Student: The target is a DUF503 domain-containing protein from the Terrabacteria group.

Target sequence: MAAVIAACRLVLHLPESQSLKDKRQVLRSLQSRLTDAYSVSVAETGSQDKWQSAELLVAYASSDSRHADEVLAKVIAFVESYHLPVELLDAETELIHAF

Starting nanobody, numbered sequentially along the chain: QVQLQESGGGLVQAGGSLRLSCAASEHIVIPLIVGWFRQAPGKEREFVAAIRLIKSKLYYADSVKGRFTISRDNAKRTQYLQMSSLKPEDTAVYYCAAGRRASVDFTEENVDYWGQGTQVTVSS

The two are predicted to dock like this:
Amino acid sequence: MAAVIAACRLVLHLPESQSLKDKRQVLRSLQSRLTDAYSVSVAETGSQDKWQSAELLVAYASSDSRHADEVLAKVIAFVESYHLPVELLDAETELIHAF
Amino acid sequence: QVQLQESGGGLVQAGGSLRLSCAASEHIVIPLIVGWFRQAPGKEREFVAAIRLIKSKLYYADSVKGRFTISRDNAKRTQYLQMSSLKPEDTAVYYCAAGRRASVDFTEENVDYWGQGTQVTVSS
């Protein structure tokens, strides 16, 4: 087993956000729920100046690619079901074999 | 290269049925769209069916609508193509395909992972 990183980029729409402050509050809540439930790392990586758009990078490090894959699948499913304050518009996945 | 593996191809009489399966290698990233293409002798590879896993949307080529059904078992990371009312024109090598981007059209150019192909032959 090699070291792996499972990653996805999520493109989000926040239809009810009326400011960058509103967006940050929604993203902070989403990020907290993801990290608490799935032990993933989450960072905002695009659309930082937009009120109603965000791009998040989610990453999970593992020594087991199947497990990492399963964690990422759960993250994507959770974000898709999160509806109302956040809509998932797009996703792209990657599995990186480190070292 | 991460690989997909097809099974279930074979020889079948016209009007018959076959079920194709495709399993992902242990090392494949989670695909966000999965599907099937086919290539008949002397023809270009063509789209057959796909599932977008975000919102679970299904797509079929016009030539197979009503006869073929695509499905997926997410727990097993396996997709299936149930083929019914088969015609000689369905004779082709069938390829499992997967993509890791959700927003692109599922065309040959946008496929990230291909299977090796499985032969389906429909006799008169």
């Amino acid at each position: 087993m090699a070291a792996v990183i499972a990653a996805c980029r999520l493109v989000l729409h926040l239809p009810e956000s009326q400011s960058l402050k509103d967006k940050r509050q929604v993203l902070r809540s989403l990020q907290s729920r993801l990290t608490d439930a799935y032990s993933v790392s989450v960072a905002e990586t695009g659309s930082q100046d937009k009120w109603q758009s965000a791009e998040l990078l989610v990453a999970y490090a593992s020594s087991d690619s199947r497990h990492a894959d399963e964690v990422l699948a759960k993250v994507i499913a959770f974000v898709e079901s999160y509806h109302l304050p956040v809509e998932l518009l797009d996703a792209e996945t990657e599995l990186i074999h480190a070292f | 290269q991460v690989q997909l593996q097809e099974s279930g191809g074979g020889l079948v009489q016209a009007g018959g049925s076959l079920r194709l399966s495709c399993a992902a290698s242990e090392h494949i990233v989670i695909p966000l769209i999965v599907g099937w293409f086919r290539q008949a002798p002397g023809k270009e590879r063509e789209f057959v069916a796909a599932i977008r896993l975000i919102k679970s949307k299904l797509y079929y080529a016009d030539s197979v609508k009503g006869r073929f059904t695509i499905s997926r078992d997410n727990a097993k990371r396996t997709q299936y193509l149930q083929m019914s009312s088969l015609k000689p024109e369905d004779t082709a090598v069938y390829y499992c395909a997967a993509g890791r981007r959700a927003s692109v059209d599922f065309t040959e150019e946008n496929v990230d992972y291909w299977g090796q192909g499985t032969q389906v032959t429909v006799s008169s």

Tutor: All structures and outcomes here come from computed predictions, not from measurements.

Student: The first trial is L32N + A102Y, in CDR1 and CDR3. The start has no reliable pose, so the old contacts are unknown. Which way does predicted binding move?

Tutor: Neither way, so the start remains the current lead. N32 grazes target I76 and A91 to T93, while Y102 rests on target A91 and pairs with its backbone, to no clear benefit.

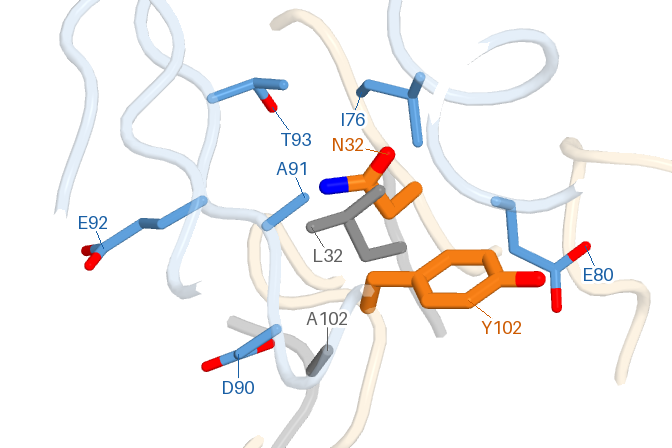
L32N + A102Y near target I76 and A91, with old side chains gray, new ones orange and target residues blue. Throughout, dashed lines are the polar contacts of just the one model drawn; the text goes by what most predictions agree on, which may be fewer bonds.

Student: Would I30L, in CDR1 of that same unplaced design, be a predicted gain or loss?

Tutor: A gain, and it becomes the current lead. L30 packs against target D69, L72 and A73, with backbone hydrogen bonds involving target D69 and T93. Leucine branches farther from the backbone than isoleucine, which probably suits this helix surface.

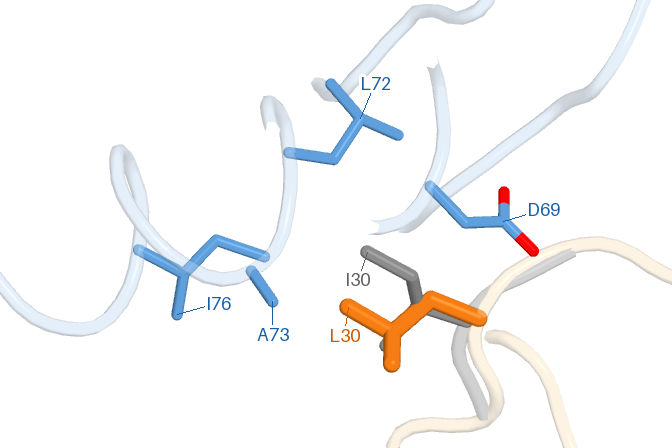
I30L beside target D69, L72 and A73.

Student: Binder L32 lies against target A91, E92 and T93. Does L32R help or hurt in the model?

Tutor: It hurts badly, and no dependable pose remains. Despite the nearby acid, a long, charged side chain seems to fit poorly here.

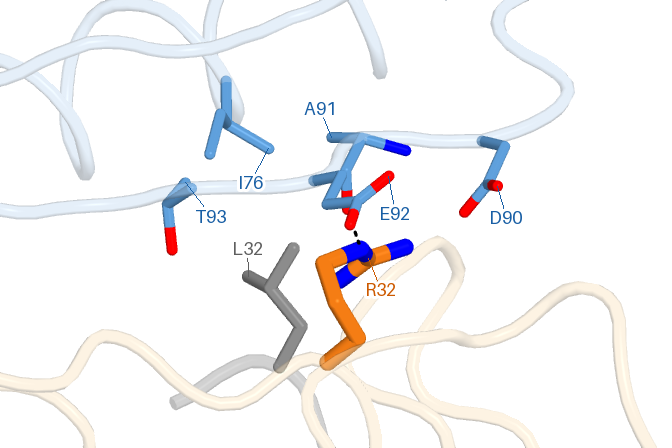
L32R near target A91, E92 and T93.

Student: Binder L30 sits on the helix, and R101 in CDR3 forms a salt bridge with target D90 and packs on target E92, though near the like charge of target R9. Is L30I + R101S a predicted improvement?

Tutor: No, a large step backward, with no credible pose. It undoes the helpful leucine and removes a salt bridge, and both may matter.

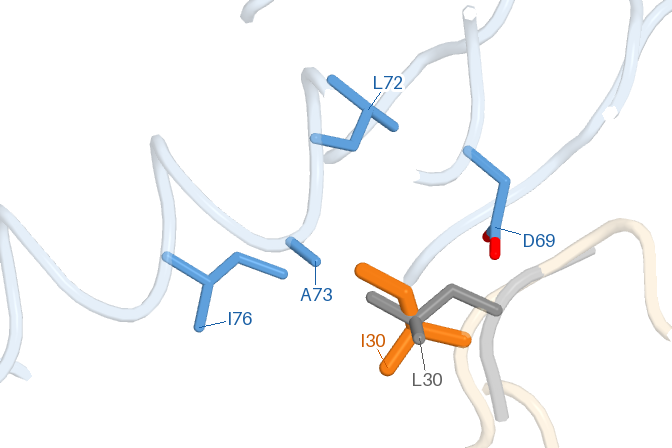
L30I beside target D69, L72 and A73.

Student: Binder L32 covers the target strand, and I54 in CDR2 touches target I76, E80 and L88. Where does L32S + I54T send predicted binding?

Tutor: Sharply downward, and the pose becomes uncertain. Two hydrophobic side chains turn small and polar, probably costing buried surface, though I cannot divide the blame.

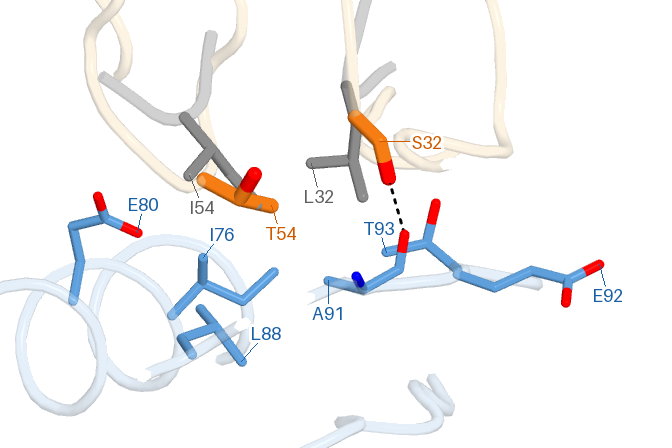
L32S + I54T near target I76, E80, L88 and A91.

Student: Binder S103, in CDR3, packs on target D90 and hydrogen-bonds to it through backbone and side chain. Is S103N a modelled gain or loss?

Tutor: A gain, and it is carried forward. N103 keeps the packing and backbone bond but loses the side-chain bond. An unfavorable approach of binder R77 to target R66 also disappears, which may contribute, but the local contacts do not explain the gain.

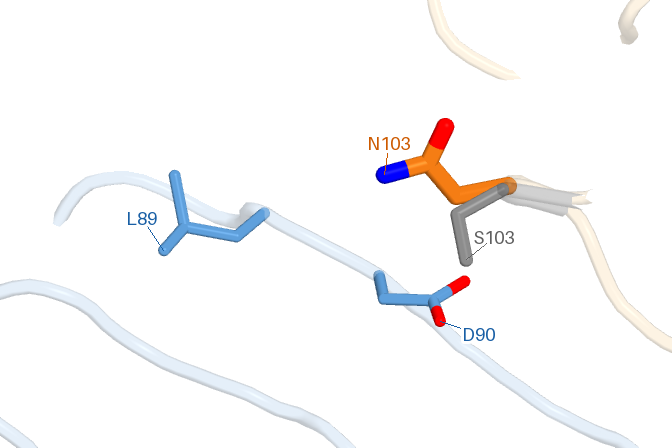
S103N beside target L89 and D90.

Student: Binder R101 bridges to target D90, and A102 pairs backbones with target A91. Is R101Y + A102N expected to help or hurt?

Tutor: To hurt greatly, leaving no trustworthy pose. Tyrosine cannot form the salt bridge, a plausible cause, but the asparagine could also be responsible.

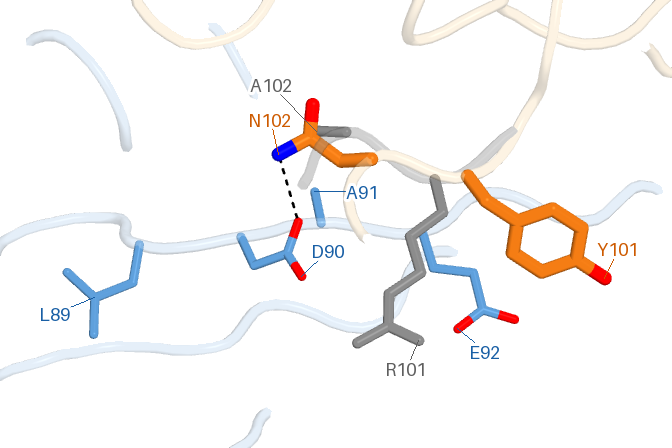
R101Y + A102N near target D90, A91 and E92.

Student: Binder V29 lies along target T93, E94 and L95, beside L30 on the helix. Does V29L + L30I improve on the current lead in the prediction?

Tutor: No, it falls far behind and cannot be placed reliably. Isoleucine at 30 again accompanies an uncertain pose, so V29L need not be at fault.

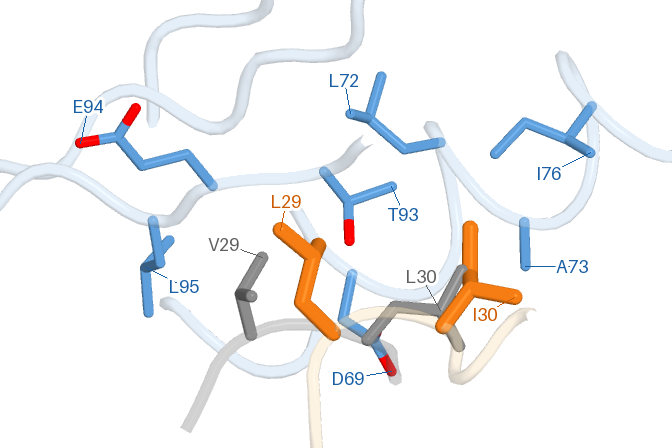
V29L + L30I near target L72, A73 and T93 to L95.

Student: In CDR1, E26 has a backbone hydrogen bond with target S65, and I28 only brushes target D69. Which direction is predicted for E26L + I28L?

Tutor: Downward. L26 loses that bond, and L28 merely skims target D69 and L95. Binder L30 also slips off target L72, and L32 off target I76, suggesting the loop sits less snugly.

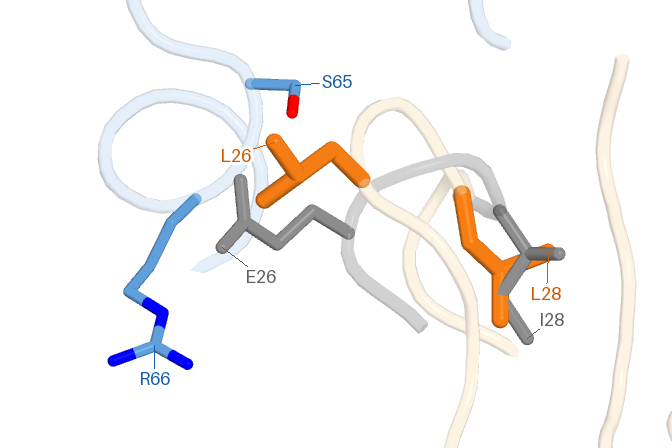
E26L + I28L near target S65 and R66.

Student: Binder E26 still bonds to target S65, and V29 still lies along the strand. Would E26H + V29S be a computed gain or loss?

Tutor: A gain, so both join the current lead. H26 keeps the S65 bond, while S29 packs on target E94 and hydrogen-bonds to the backbone of target L95. Binder H27 gains a bond to target H97, and L30 and R100 add strand packing, though L30 loses its bond to target D69. The serine hydroxyl may help align the loop.

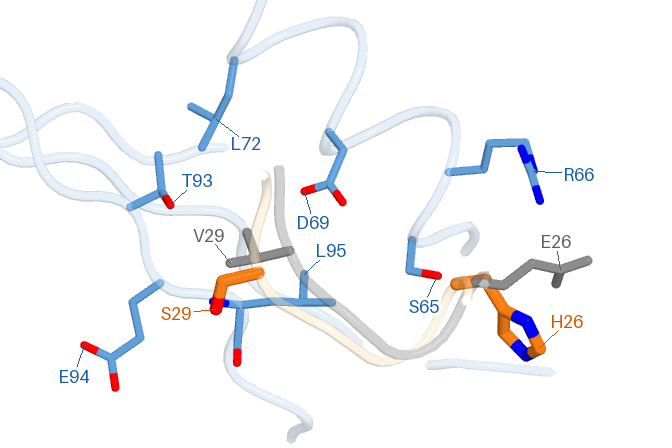
E26H + V29S near target S65, R66, E94 and L95.

Student: Binder R100, in CDR3, packs on target E92 and T93, forms a salt bridge with the first and hydrogen-bonds to the second. Does R100I help or hurt predicted binding?

Tutor: It hurts severely. I100 hardly reaches target A91 to T93, and binder L30 loses target L72. Isoleucine has neither charge nor side-chain donors, which likely unravels this polar network.

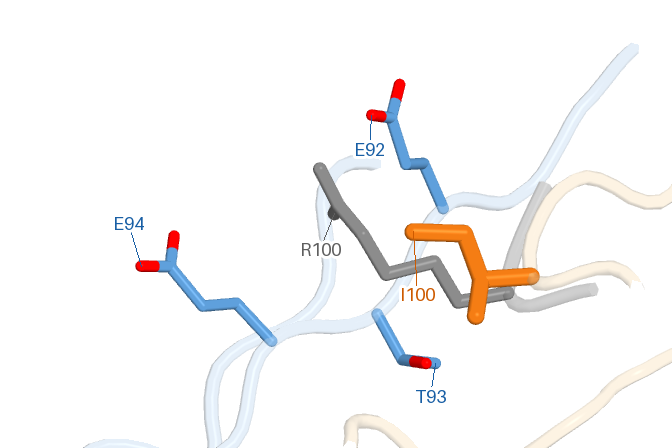
R100I beside target E92, T93 and E94.

Student: Binder S29 touches target E94 and bonds to the target L95 backbone. Is S29V a predicted improvement?

Tutor: No, a step backward. V29 packs along target T93 to L95, but the hydroxyl's bond is gone, as are those from binder H26 and H27. Contacts gained by L30 and L32 apparently do not compensate. This single reversal supports serine's own contribution.

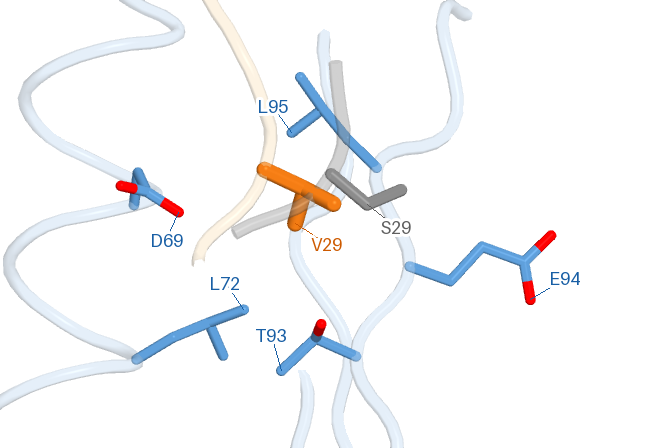
S29V beside target T93, E94 and L95.

Student: Binder L53, in CDR2, has no consistent target contact. How does L53S shift modelled binding?

Tutor: No real shift, and it is not kept. S53 just brushes target E80, while binder I54 trades target I76 for D90. Position 53 seems peripheral.

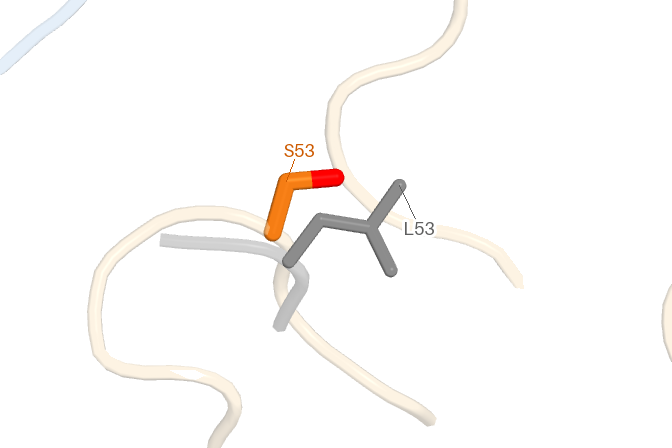
L53S, with no target residue close enough to be drawn.

Student: Binder R100 grips target E92 and T93, and A102 pairs with target A91. Is R100N + A102L a predicted gain or loss?

Tutor: A loss. N100 retains bonds to the target T93 backbone, and L102 keeps its pairing and adds packing on target A91. The missing salt bridge is the likely cost, though the replacements are not separated.

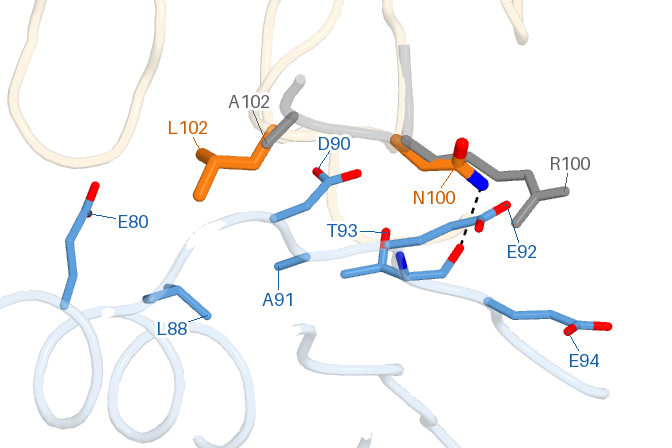
R100N + A102L along target D90 to T93.

Student: Binder H26 has a backbone bond with target S65. Should H26E help or hurt, by prediction?

Tutor: Neither, so histidine stays. E26 makes the same bond, while binder K55 gains a salt bridge with target E80 and H27 loses its bond to target H97. This suggests serine at 29 supplied most of the earlier paired gain.

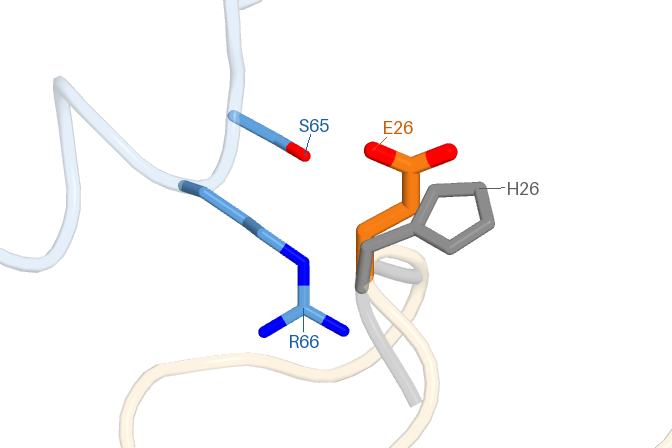
H26E beside target S65 and R66.

Student: Binder L32 now packs on target I76, A91 and T93, while N103 bonds to target D90 and the L89 backbone. Is L32A + N103S a modelled improvement?

Tutor: No, a major setback with no settled pose. It shrinks a hydrophobic contact and reverses an earlier gain, and either could contribute.

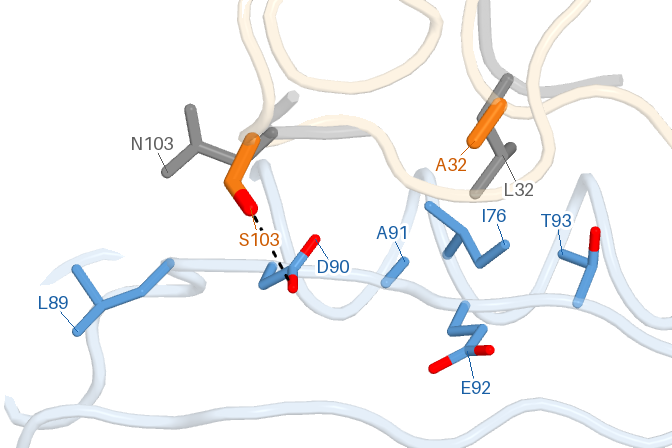
L32A + N103S near target I76, L89, D90 and A91.

Student: With binder L32 on those same residues, which way does L32G alone move predicted binding?

Tutor: Steeply downward, again without a reliable pose. Glycine removes the side chain and loosens the backbone, so leucine probably serves to fill the space between the target's helix and strand.

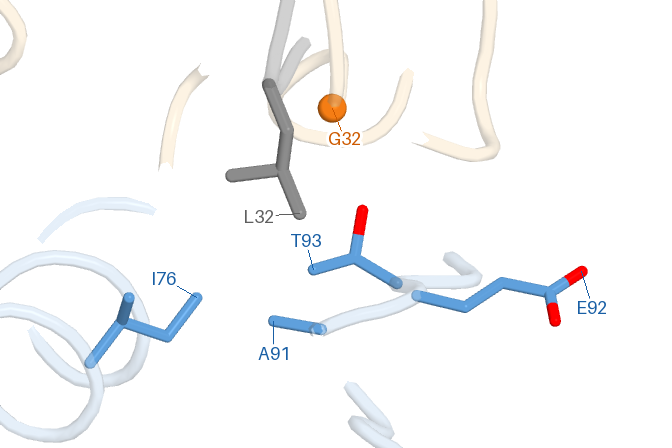
L32G near target I76, A91 and T93.

Student: Binder I54 packs on target I76 and E80, and V111 in CDR3 makes no lasting target contact. Would I54L + V111F be a predicted gain or loss?

Tutor: A gain, and both are carried forward. L54 touches the same residues and F111 stays off the target, while binder H27 loses target H97 and L32 loses target I76. The contacts do not explain the gain, and neither replacement can be credited alone.

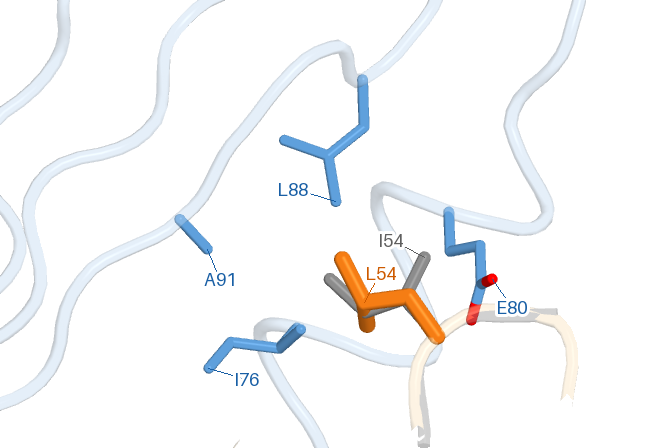
I54L near target I76, E80 and L88.

Student: Binder L30 packs on target D69, L72, A73 and T93, and L54 on target I76 and E80. Does L30R + L54Y help or hurt in the model?

Tutor: It hurts heavily, and the pose is no longer dependable. Charge at 30 and a bulky ring at 54 could each disrupt the fit against the helix.

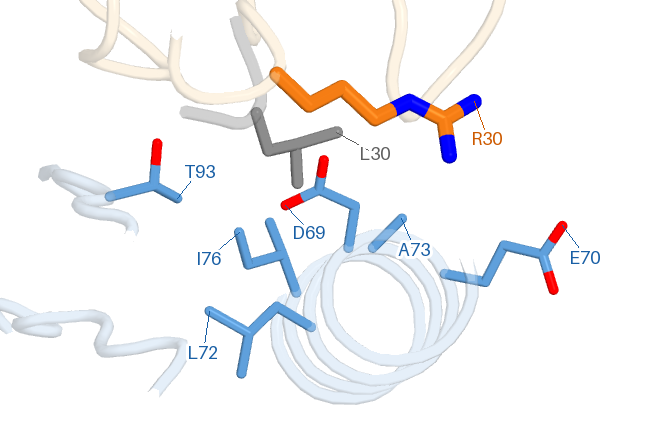
L30R near target D69, L72, A73 and T93.

Student: Which design comes out best, and what does this target want?

Tutor: The design with E26H + V29S + I30L + I54L + S103N + V111F is predicted to bind far better than the start, with a confident interface.

Its sequence: QVQLQESGGGLVQAGGSLRLSCAASHHISLPLIVGWFRQAPGKEREFVAAIRLLKSKLYYADSVKGRFTISRDNAKRTQYLQMSSLKPEDTAVYYCAAGRRANVDFTEENFDYWGQGTQVTVSS

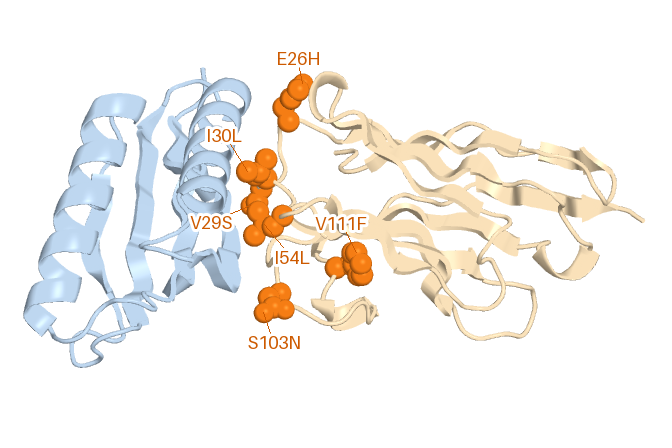
The whole final complex, with the target pale blue, the binder pale orange and side chains that differ from the start as orange spheres.

Tutor: The predictions favor aliphatic side chains along the target's helix and neighboring strand: binder leucine 30 on target L72 and A73, leucine 32 on target A91 and T93, and leucine or isoleucine at 54 on target I76 and E80.

Along the strand, they favor polar partners. Binder R100 and R101 pair with target E92 and D90, R100 and A102 make backbone bonds with target T93 and A91, N103 sits on target D90, and S29 bonds to the target L95 backbone. At the helix, binder framework R77 adds a salt bridge with target D69.

Binder position 26 accepts histidine or glutamate, and 53 tolerates serine. The predictions argue against isoleucine at 30, arginine or glycine at 32, valine at 29 and giving up arginine at 100. They also disfavor replacing R101, arginine at 30, serine or alanine at 32, and threonine or tyrosine at 54, though that evidence comes only from paired replacements.